Side-chain replacements in a minibinder against a DMP19 domain protein

A tryptophan offers its broad indole ring from a helix near the start of the target chain, amid acidic and nonpolar neighbours. The target is a DNA mimic protein DMP19 C-terminal domain-containing protein from Bacteroidota, possibly a single domain of it, and the binder is an 88-residue minibinder. All structures and binding outcomes here are computed predictions, with no affinity measurements behind them.

Target sequence: MTREEVQPAWEIIVDKGFSNYQSLTRDERVWFNLEPLTTGGISDHYINYGAEYNKDTIKDLEYIECHEVANLLKRMNRFFLWGRPSKNIDRRNRQIMRIGDKHPDLLDEIDAKYWKLNDGLEKTLMEHINRTGIGLIK

Starting binder sequence: MTEAERIADEALREAEKVVQREAAEASKGEGELKTYLATVMAANDNGDKYTGTIEVEAKSKKHISPMPVYAFLRKRGWWVRTIILVEL

The two are predicted to dock like this:
């Protein structure tokens, strides 16, 4: 199935994850956590809801063998207290602003490395969606 | 369309102009432009939901920043849940 064909299932998974994250199956969680990366990259993960699930996102990347992307998130996390971005989105955005002010070249480097990996992540995620059947409306 | 959804849509139309302008600037130089469809899903604190789309031309997803979508919607009390970017 293509991205357009799975859009209805994605809308259901988004609602499910925001209503009750714990109700997502492992395979649904992989899609819920990784989809924002394919669109907005690492920047989106840290400025939006994705980093609330940062630890699980790293696990989900490793689960589908996207280790290079997982390593970029781990590398980014080293700039946060105890290696963990705040779960509070407003505080996390302030943390990101400070990191960007102190280390603009590092953020640019991580972003550039991610976009070189983006096509591979997108392909692997679509293969996961198709293989597991979570892209089908039930 | 409800008043809440109209407010979200107005914010998305404002964001669209900035997204398109920044994508065109980032896409200057060699390379062919592609057309992308961005589907934006958002919610507010009242539980209202909004889905809207924008079209943007850019060389690649790298050249499209979602930041104006987050900023304009958040300013109106709308929280972006997801943005899916599909090449047409």
């Amino acid at each position: 199935m293509t991205r357009e064909e799975v859009q209805p299932a994605w809308e259901i998974i988004v609602d499910k994850g925001f209503s009750n994250y714990q109700s997502l199956t492992r395979d649904e969680r992989v899609w819920f956590n990784l989809e924002p990366l394919t669109t907005g990259g690492i920047s989106d993960h840290y400025i939006n809801y994705g980093a609330e699930y940062n630890k699980d996102t790293i696990k989900d990347l490793e689960y589908i063998e996207c280790h290079e992307v997982a390593n970029l998130l781990k590398r980014m996390n080293r700039f946060f207290l105890w290696g963990r971005p705040s779960k509070n989105i407003d505080r996390r955005n302030r943390q990101i602003m400070r990191i960007g002010d102190k280390h603009p070249d590092l953020l640019d480097e991580i972003d550039a490395k991610y976009w070189k990996l983006n096509d591979g992540l997108e392909k692997t995620l679509m293969e996961h969606i198709n293989r597991t059947g979570i892209g089908l409306i039930k | 369309m409800t008043e809440a959804e109209r407010i979200a849509d107005e914010a998305l139309r404002e964001a669209e102009k900035v997204v398109q302008r920044e994508a065109a600037e980032a896409s200057k130089g060699e390379g062919e432009l592609k057309t992308y469809l961005a589907t934006v899903m958002a919610a507010n604190d009242n539980g209202d939901k909004y889905t809207g789309t924008i079209e943007v031309e850019a060389k690649s997803k790298k050249h499209i920043s979602p930041m104006p979508v987050y900023a304009f919607l958040r300013k109106r009390g709308w929280w972006v849940r997801t943005i899916i970017l599909v090449e047409l």

Each design makes one replacement in the baseline, the best binder so far, which at first is the starting sequence. Residues belong to the binder unless identified as the target's.

Could R81F cost the binder some of its grip on the target?

Prediction: Yes, the modelled grip loosens. R81, on strand 3, rests against the target's V14 and F18, whereas the phenylalanine design cannot be placed reliably. A ring might seem suited to these nonpolar neighbours, but arginine's reach or charge may matter more.

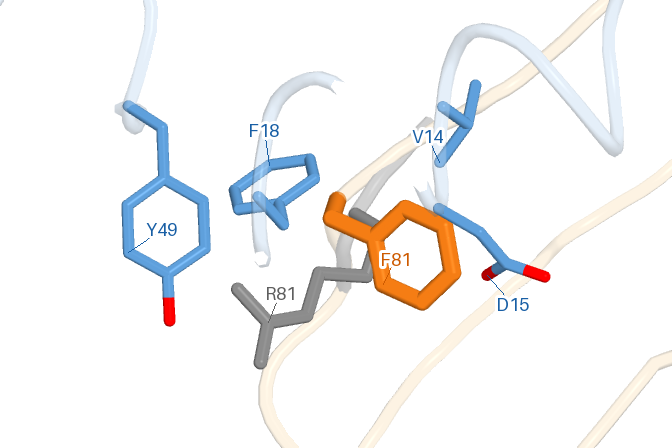
R81F laid onto the earlier design's pose, with the old side chain gray, the new one orange and target residues V14, D15, F18 and Y49 blue. Throughout, dashed lines are the polar contacts of just the one model drawn; the text follows the consensus of the predictions, so the two can differ.

How does R81I alter the interaction between binder and target?

Prediction: The interaction is diminished. With short, branched isoleucine replacing the arginine beside the target's V14 and F18, no dependable binding arrangement emerges. Both replacements at this position suggest that nonpolar surface alone is insufficient, and R81 stays.

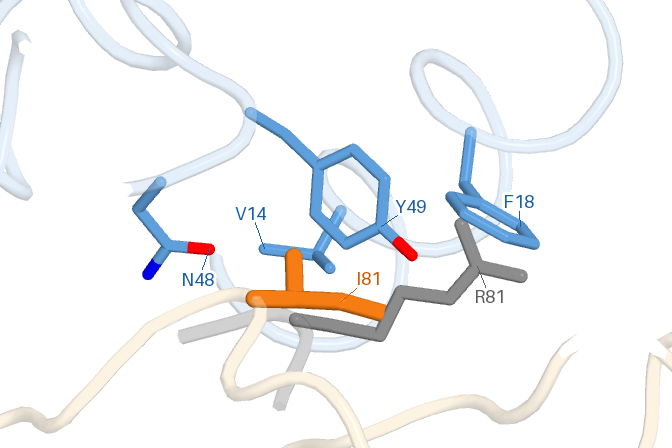
R81I with target residues V14, F18, N48 and Y49.

How does K49D fare against the target compared with the baseline?

Prediction: It fares worse. K49, on strand 2, forms a salt bridge with the target's D15. Aspartate would bring like charges together, a plausible cause of the decline, although the new complex is too uncertain to show it.

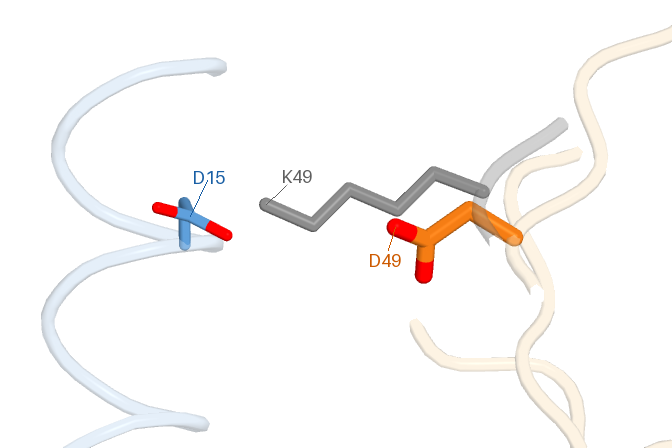
K49D with target residue D15.

Could K62I weaken the binder's hold?

Prediction: Yes, a weaker hold is expected. The loop residue K62 lies against the target's W115, and the isoleucine design finds no convincing placement. Lysine can offer an aromatic ring both a flexible hydrocarbon stem and a positive charge, a combination isoleucine lacks.

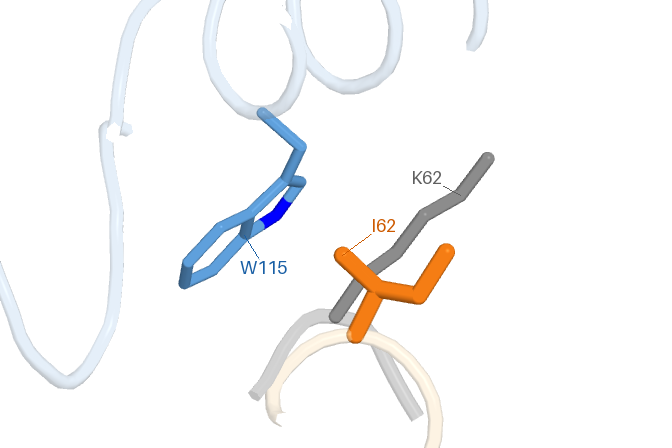
K62I with target residue W115.

What does P66A do to the interaction?

Prediction: It diminishes the interaction. P66, in helix 2, only grazes the target's G40, and with alanine the binder's position is uncertain. So faint an original contact does not explain the loss.

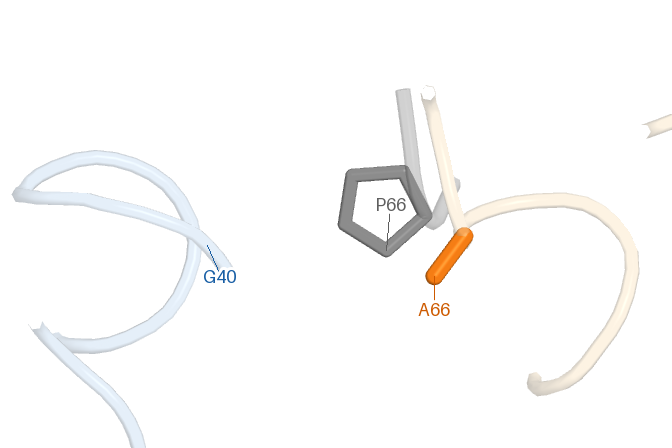
P66A with target residue G40.

How does the W79I design compare with the baseline?

Prediction: It fares about equally. W79, on strand 3, leans on the target's Y49, while isoleucine finds no lasting partner. The backbone hydrogen bond from L85 to the target's T39 also disappears. The tryptophan seems to contribute little, but the starting sequence remains the baseline.

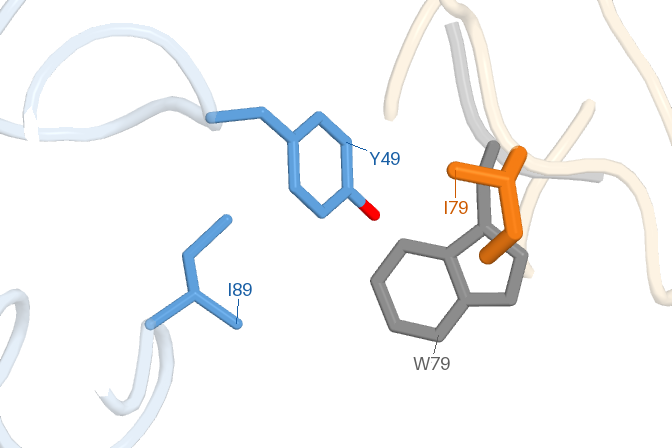
W79I with target residues Y49 and I89.

Could P66W loosen the binder's grip?

Prediction: No, the computed grip tightens. Proline skims the target's G40, and tryptophan only brushes that residue and the target's T39. Elsewhere, I84 trades the target's E35 for its Q7, M41 leaves the target's V14, and I83 loses its backbone hydrogen bond to the target's T39. The large ring may subtly reseat the binder, though these contacts give no clear reason for the gain. P66W joins the baseline.

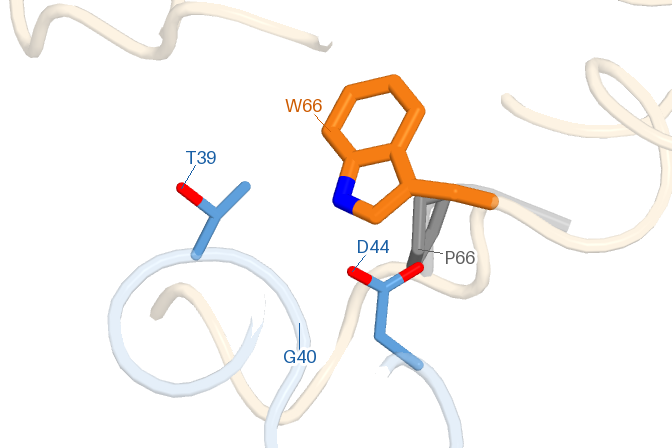
P66W with target residues T39, G40 and D44.

How does M41F change the interaction with the target?

Prediction: The interaction is greatly diminished. Either side chain at this strand 1 position touches the target's E11, but hydrogen bonds vanish from Y70 to the target's N48 and from T82 to the target's W10. A rigid ring may disturb a fit that pliable methionine accommodates.

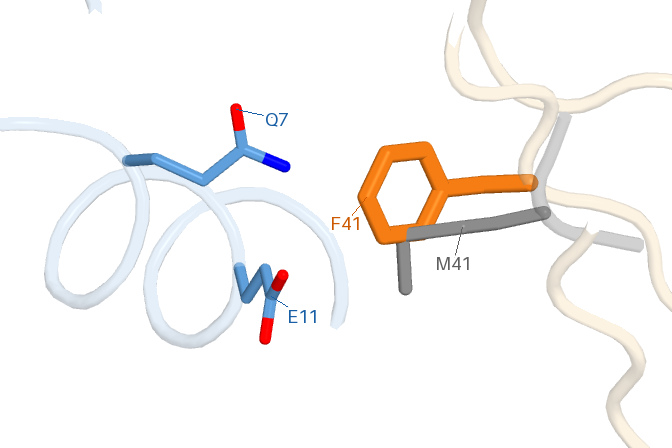
M41F with target residues Q7 and E11.

How well does L85F do relative to the baseline?

Prediction: It does far worse. L85, on strand 3, sits against the target's T39, and the phenylalanine design yields no trustworthy complex. Since both side chains are nonpolar, size or shape is the likelier problem.

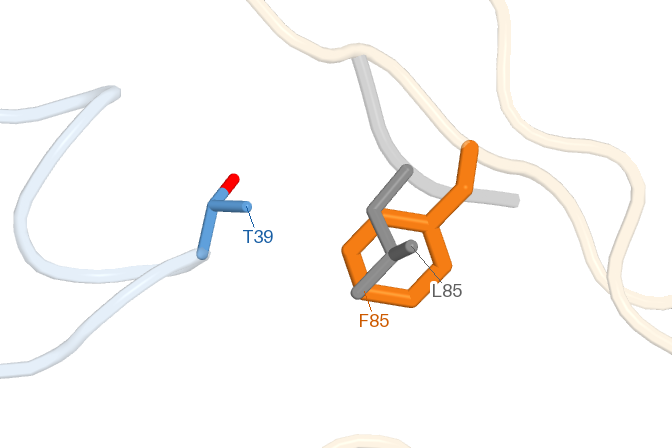
L85F with target residue T39.

Could W79K cost the binder some of its hold?

Prediction: No, the modelled hold becomes much stronger. In this baseline W79 scarcely reaches the target's I89, whereas lysine settles against the target's F18 and Y49. Its slender chain may fit those rings better, and its charge may suit the acidic surroundings, although it forms no salt bridge. W79K is carried forward with P66W.

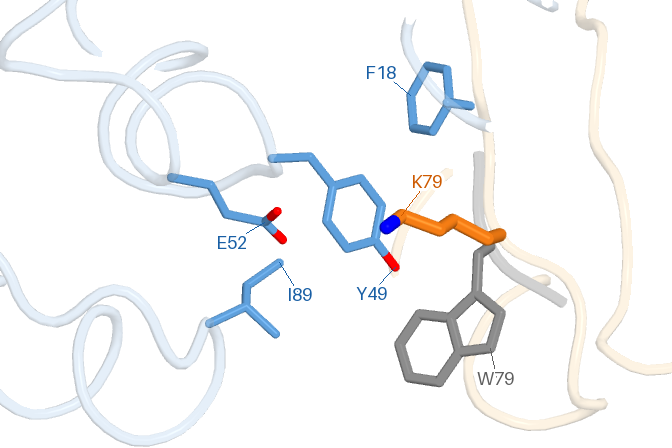
W79K with target residues F18, Y49, E52 and I89.

What effect does I83Y have on the interaction?

Prediction: The interaction is sharply diminished. On strand 3, tyrosine presses against the target's T39, which isoleucine only grazes. The binder's own T39 gains a hydrogen bond to the target's Q7, and M41 meets the target's W10 and V14. However, K79 leaves the target's F18, and R81 loses both its contact with the target's V14 and its salt bridge to the target's D15. The added bulk may buy new contacts at the expense of more valuable ones.

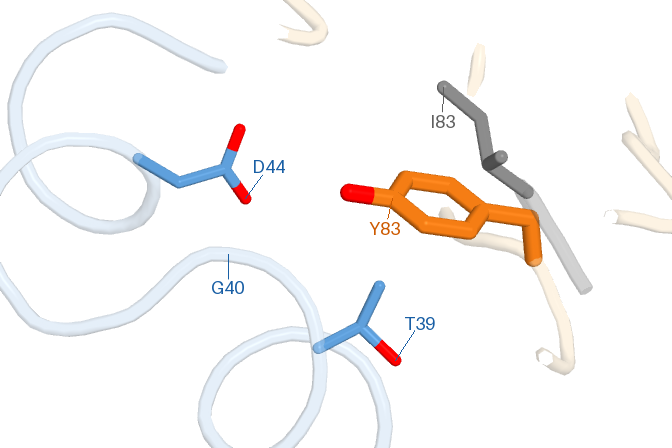
I83Y with target residues T39, G40 and D44.

How does K61F fare next to the baseline?

Prediction: It fares far worse. From its loop, K61 hydrogen bonds to the target's T38 backbone and N118, lies against its W115 and forms a salt bridge with its E122. Phenylalanine cannot supply those polar interactions, which probably explains why this design has no reliable placement.

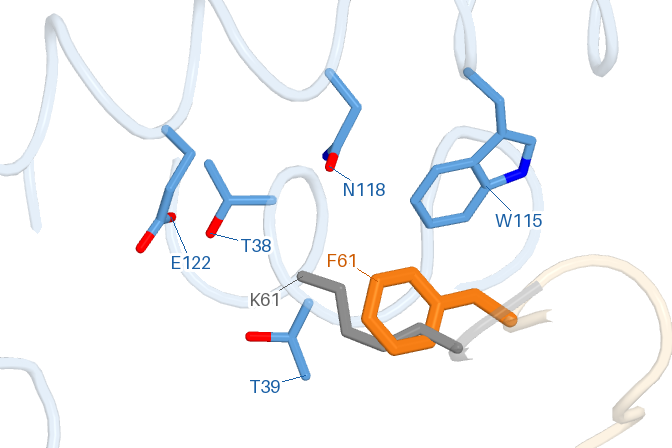
K61F with target residues T38, T39, W115, N118 and E122.

Could K79R weaken the grip on the target?

Prediction: Yes, the grip is expected to loosen. Arginine retains lysine's contacts with the target's F18 and Y49 and adds a salt bridge to the target's E52. The contacts therefore do not account for the decline, and an extra charge pair is no guarantee of improvement. K79 stays.

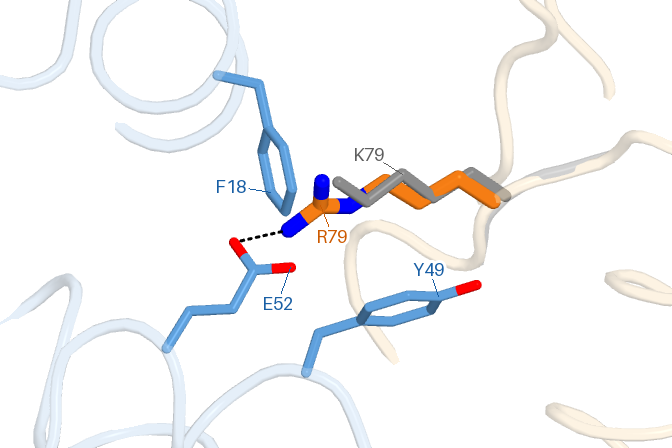
K79R with target residues F18, Y49 and E52.

How does I84F alter the interaction?

Prediction: The interaction is enhanced. I84, on strand 3, touches the target's Q7 and W10, and phenylalanine extends that coverage to the target's R3 and E35. The binder's T39 gains a hydrogen bond to the target's Q7, while the target's T39 gains contact with W66 and a hydrogen bond with the I83 backbone. R74 and K79 lose contact with the target's I89 and F18, respectively. The flat ring appears to fill this patch more fully, and I84F enters the baseline.

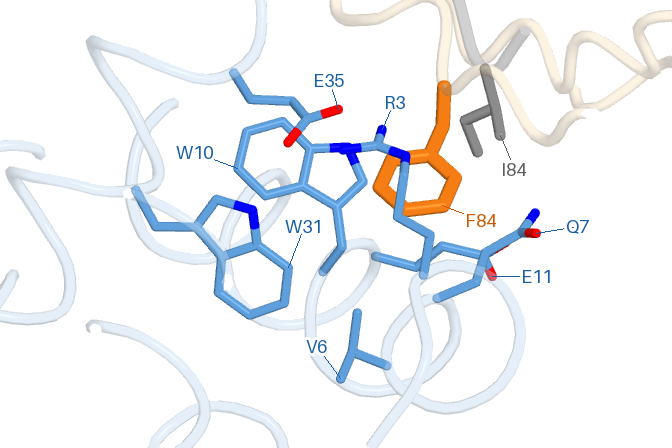
I84F with target residues including R3, Q7, W10 and E35.

How does the K62F design measure up to the baseline?

Prediction: It fares much worse. The binder adopts a different pose, with phenylalanine against the target's S43, I96 and L107 in place of lysine's contact with the target's W115. Together with K62I, this suggests that a nonpolar side chain here fails to support the original arrangement.

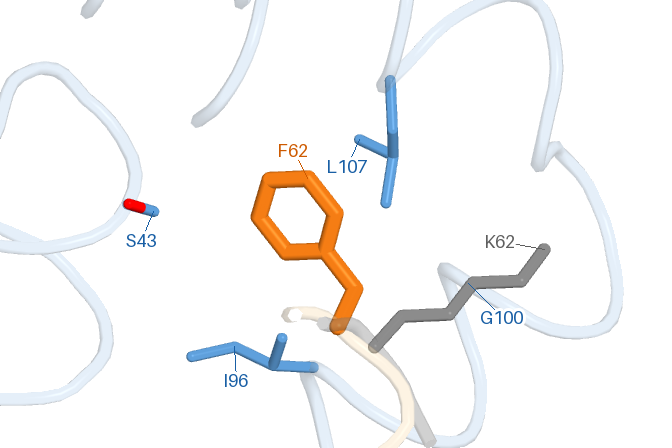
K62F with the old binder laid onto the new pose, beside target residues S43, I96, G100 and L107.

Could Y70I cost the binder some grip?

Prediction: No, the computed grip stays about as before. Y70, in helix 2, lies against the target's N48 and Y49, and isoleucine retains only the former. R74 regains the target's I89 and the V80 backbone hydrogen bonds to the target's N48, perhaps compensating. The baseline keeps Y70.

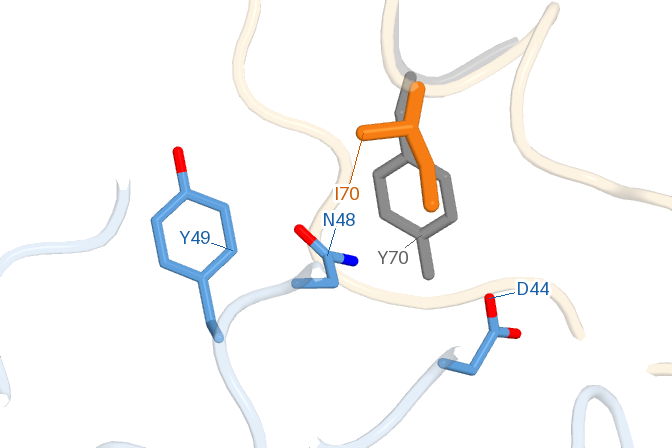
Y70I with target residues D44, N48 and Y49.

What does F84M do to the interaction with the target?

Prediction: It greatly diminishes the interaction. Methionine still touches the target's Q7, W10 and E35, but misses its R3. Hydrogen bonds are lost from T82 to the target's W10 and from the L85 backbone to the target's R3. M41 gains the target's V14 and K79 pairs with the target's E52, apparently too little to compensate. A ring may brace this strand better than an aliphatic chain does.

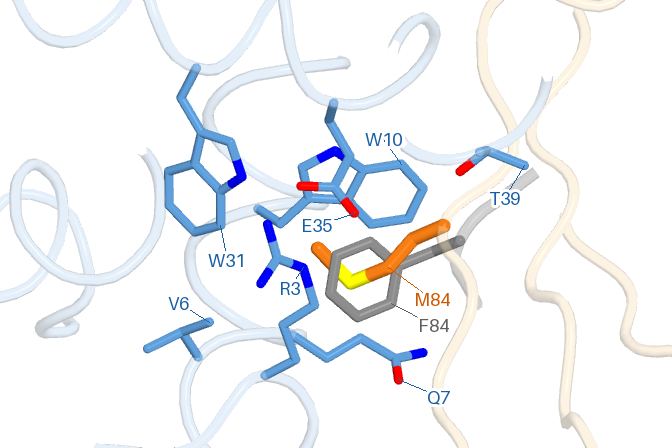
F84M with target residues including R3, Q7, W10 and E35.

How does F84Y fare compared with the baseline?

Prediction: It fares about equally. Tyrosine covers the same target residues as phenylalanine and adds hydrogen bonds to the side chain and backbone of the target's R3. Meanwhile, L85 loses its backbone hydrogen bond to that arginine, and W66 slips off the target's T39. The shared ring seems to be what matters, and F84 stays.

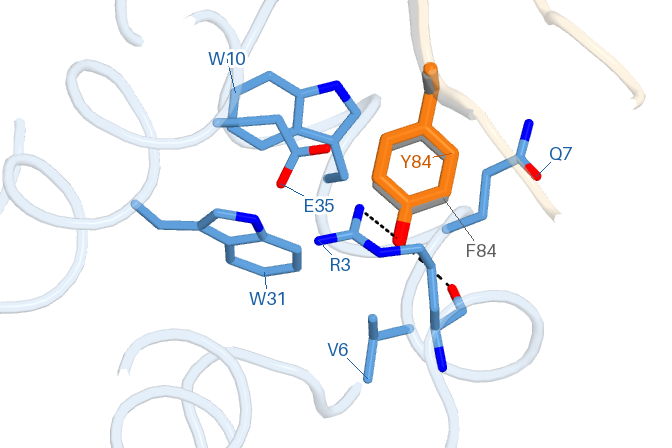
F84Y with target residues including R3, Q7, W10 and E35.

Could Y70F loosen the hold on the target?

Prediction: No, the modelled hold is essentially unchanged. Phenylalanine meets the target's N48 and Y49 just as tyrosine does, so the hydroxyl appears dispensable in this baseline. The replacement is not carried forward.

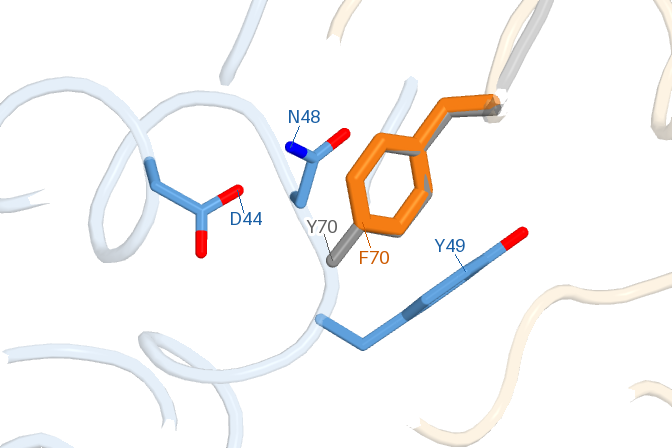
Y70F with target residues D44, N48 and Y49.

Which design ranks highest overall?

The design combining P66W, W79K and I84F is predicted to bind far better than the starting one, and its interface is modelled with confidence.

Final binder sequence: MTEAERIADEALREAEKVVQREAAEASKGEGELKTYLATVMAANDNGDKYTGTIEVEAKSKKHISWMPVYAFLRKRGWKVRTIFLVEL

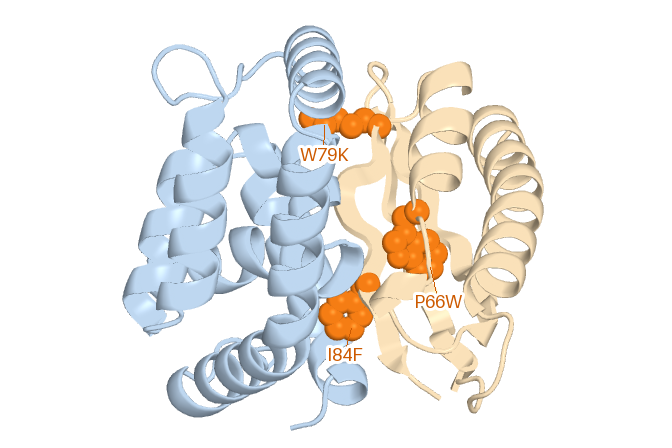
The whole final complex, with the target pale blue, the binder pale orange and the side chains from P66W, W79K and I84F as orange spheres.

What does this target want from a binder?

The predictions favor an interface built along strand 3, with phenylalanine or tyrosine at position 84 covering the target's R3, Q7, W10 and E35. Nearby, T82 hydrogen bonds to that tryptophan, while I83 and L85 rest on the target's T39. Aliphatic side chains suit positions 83 and 85 better than the rings tried there, and position 41 likewise prefers methionine to phenylalanine.

They also favor long, positively charged side chains beside the target's acidic and aromatic residues. K49 and R81 pair with the target's D15, K61 pairs with its E122, and K61 and K62 both lie against its W115. Position 79, beside the target's Y49, does best with lysine, even compared with arginine. In helix 2, tryptophan is the best residue tried at position 66, while position 70 accepts tyrosine, phenylalanine or isoleucine.

The predictions argue against reversing the charge at position 49, placing nonpolar residues at 61, 62 or 81, and giving up the ring at 84. They also favor judging a replacement across the whole interface, since a contact gained locally can come with losses elsewhere.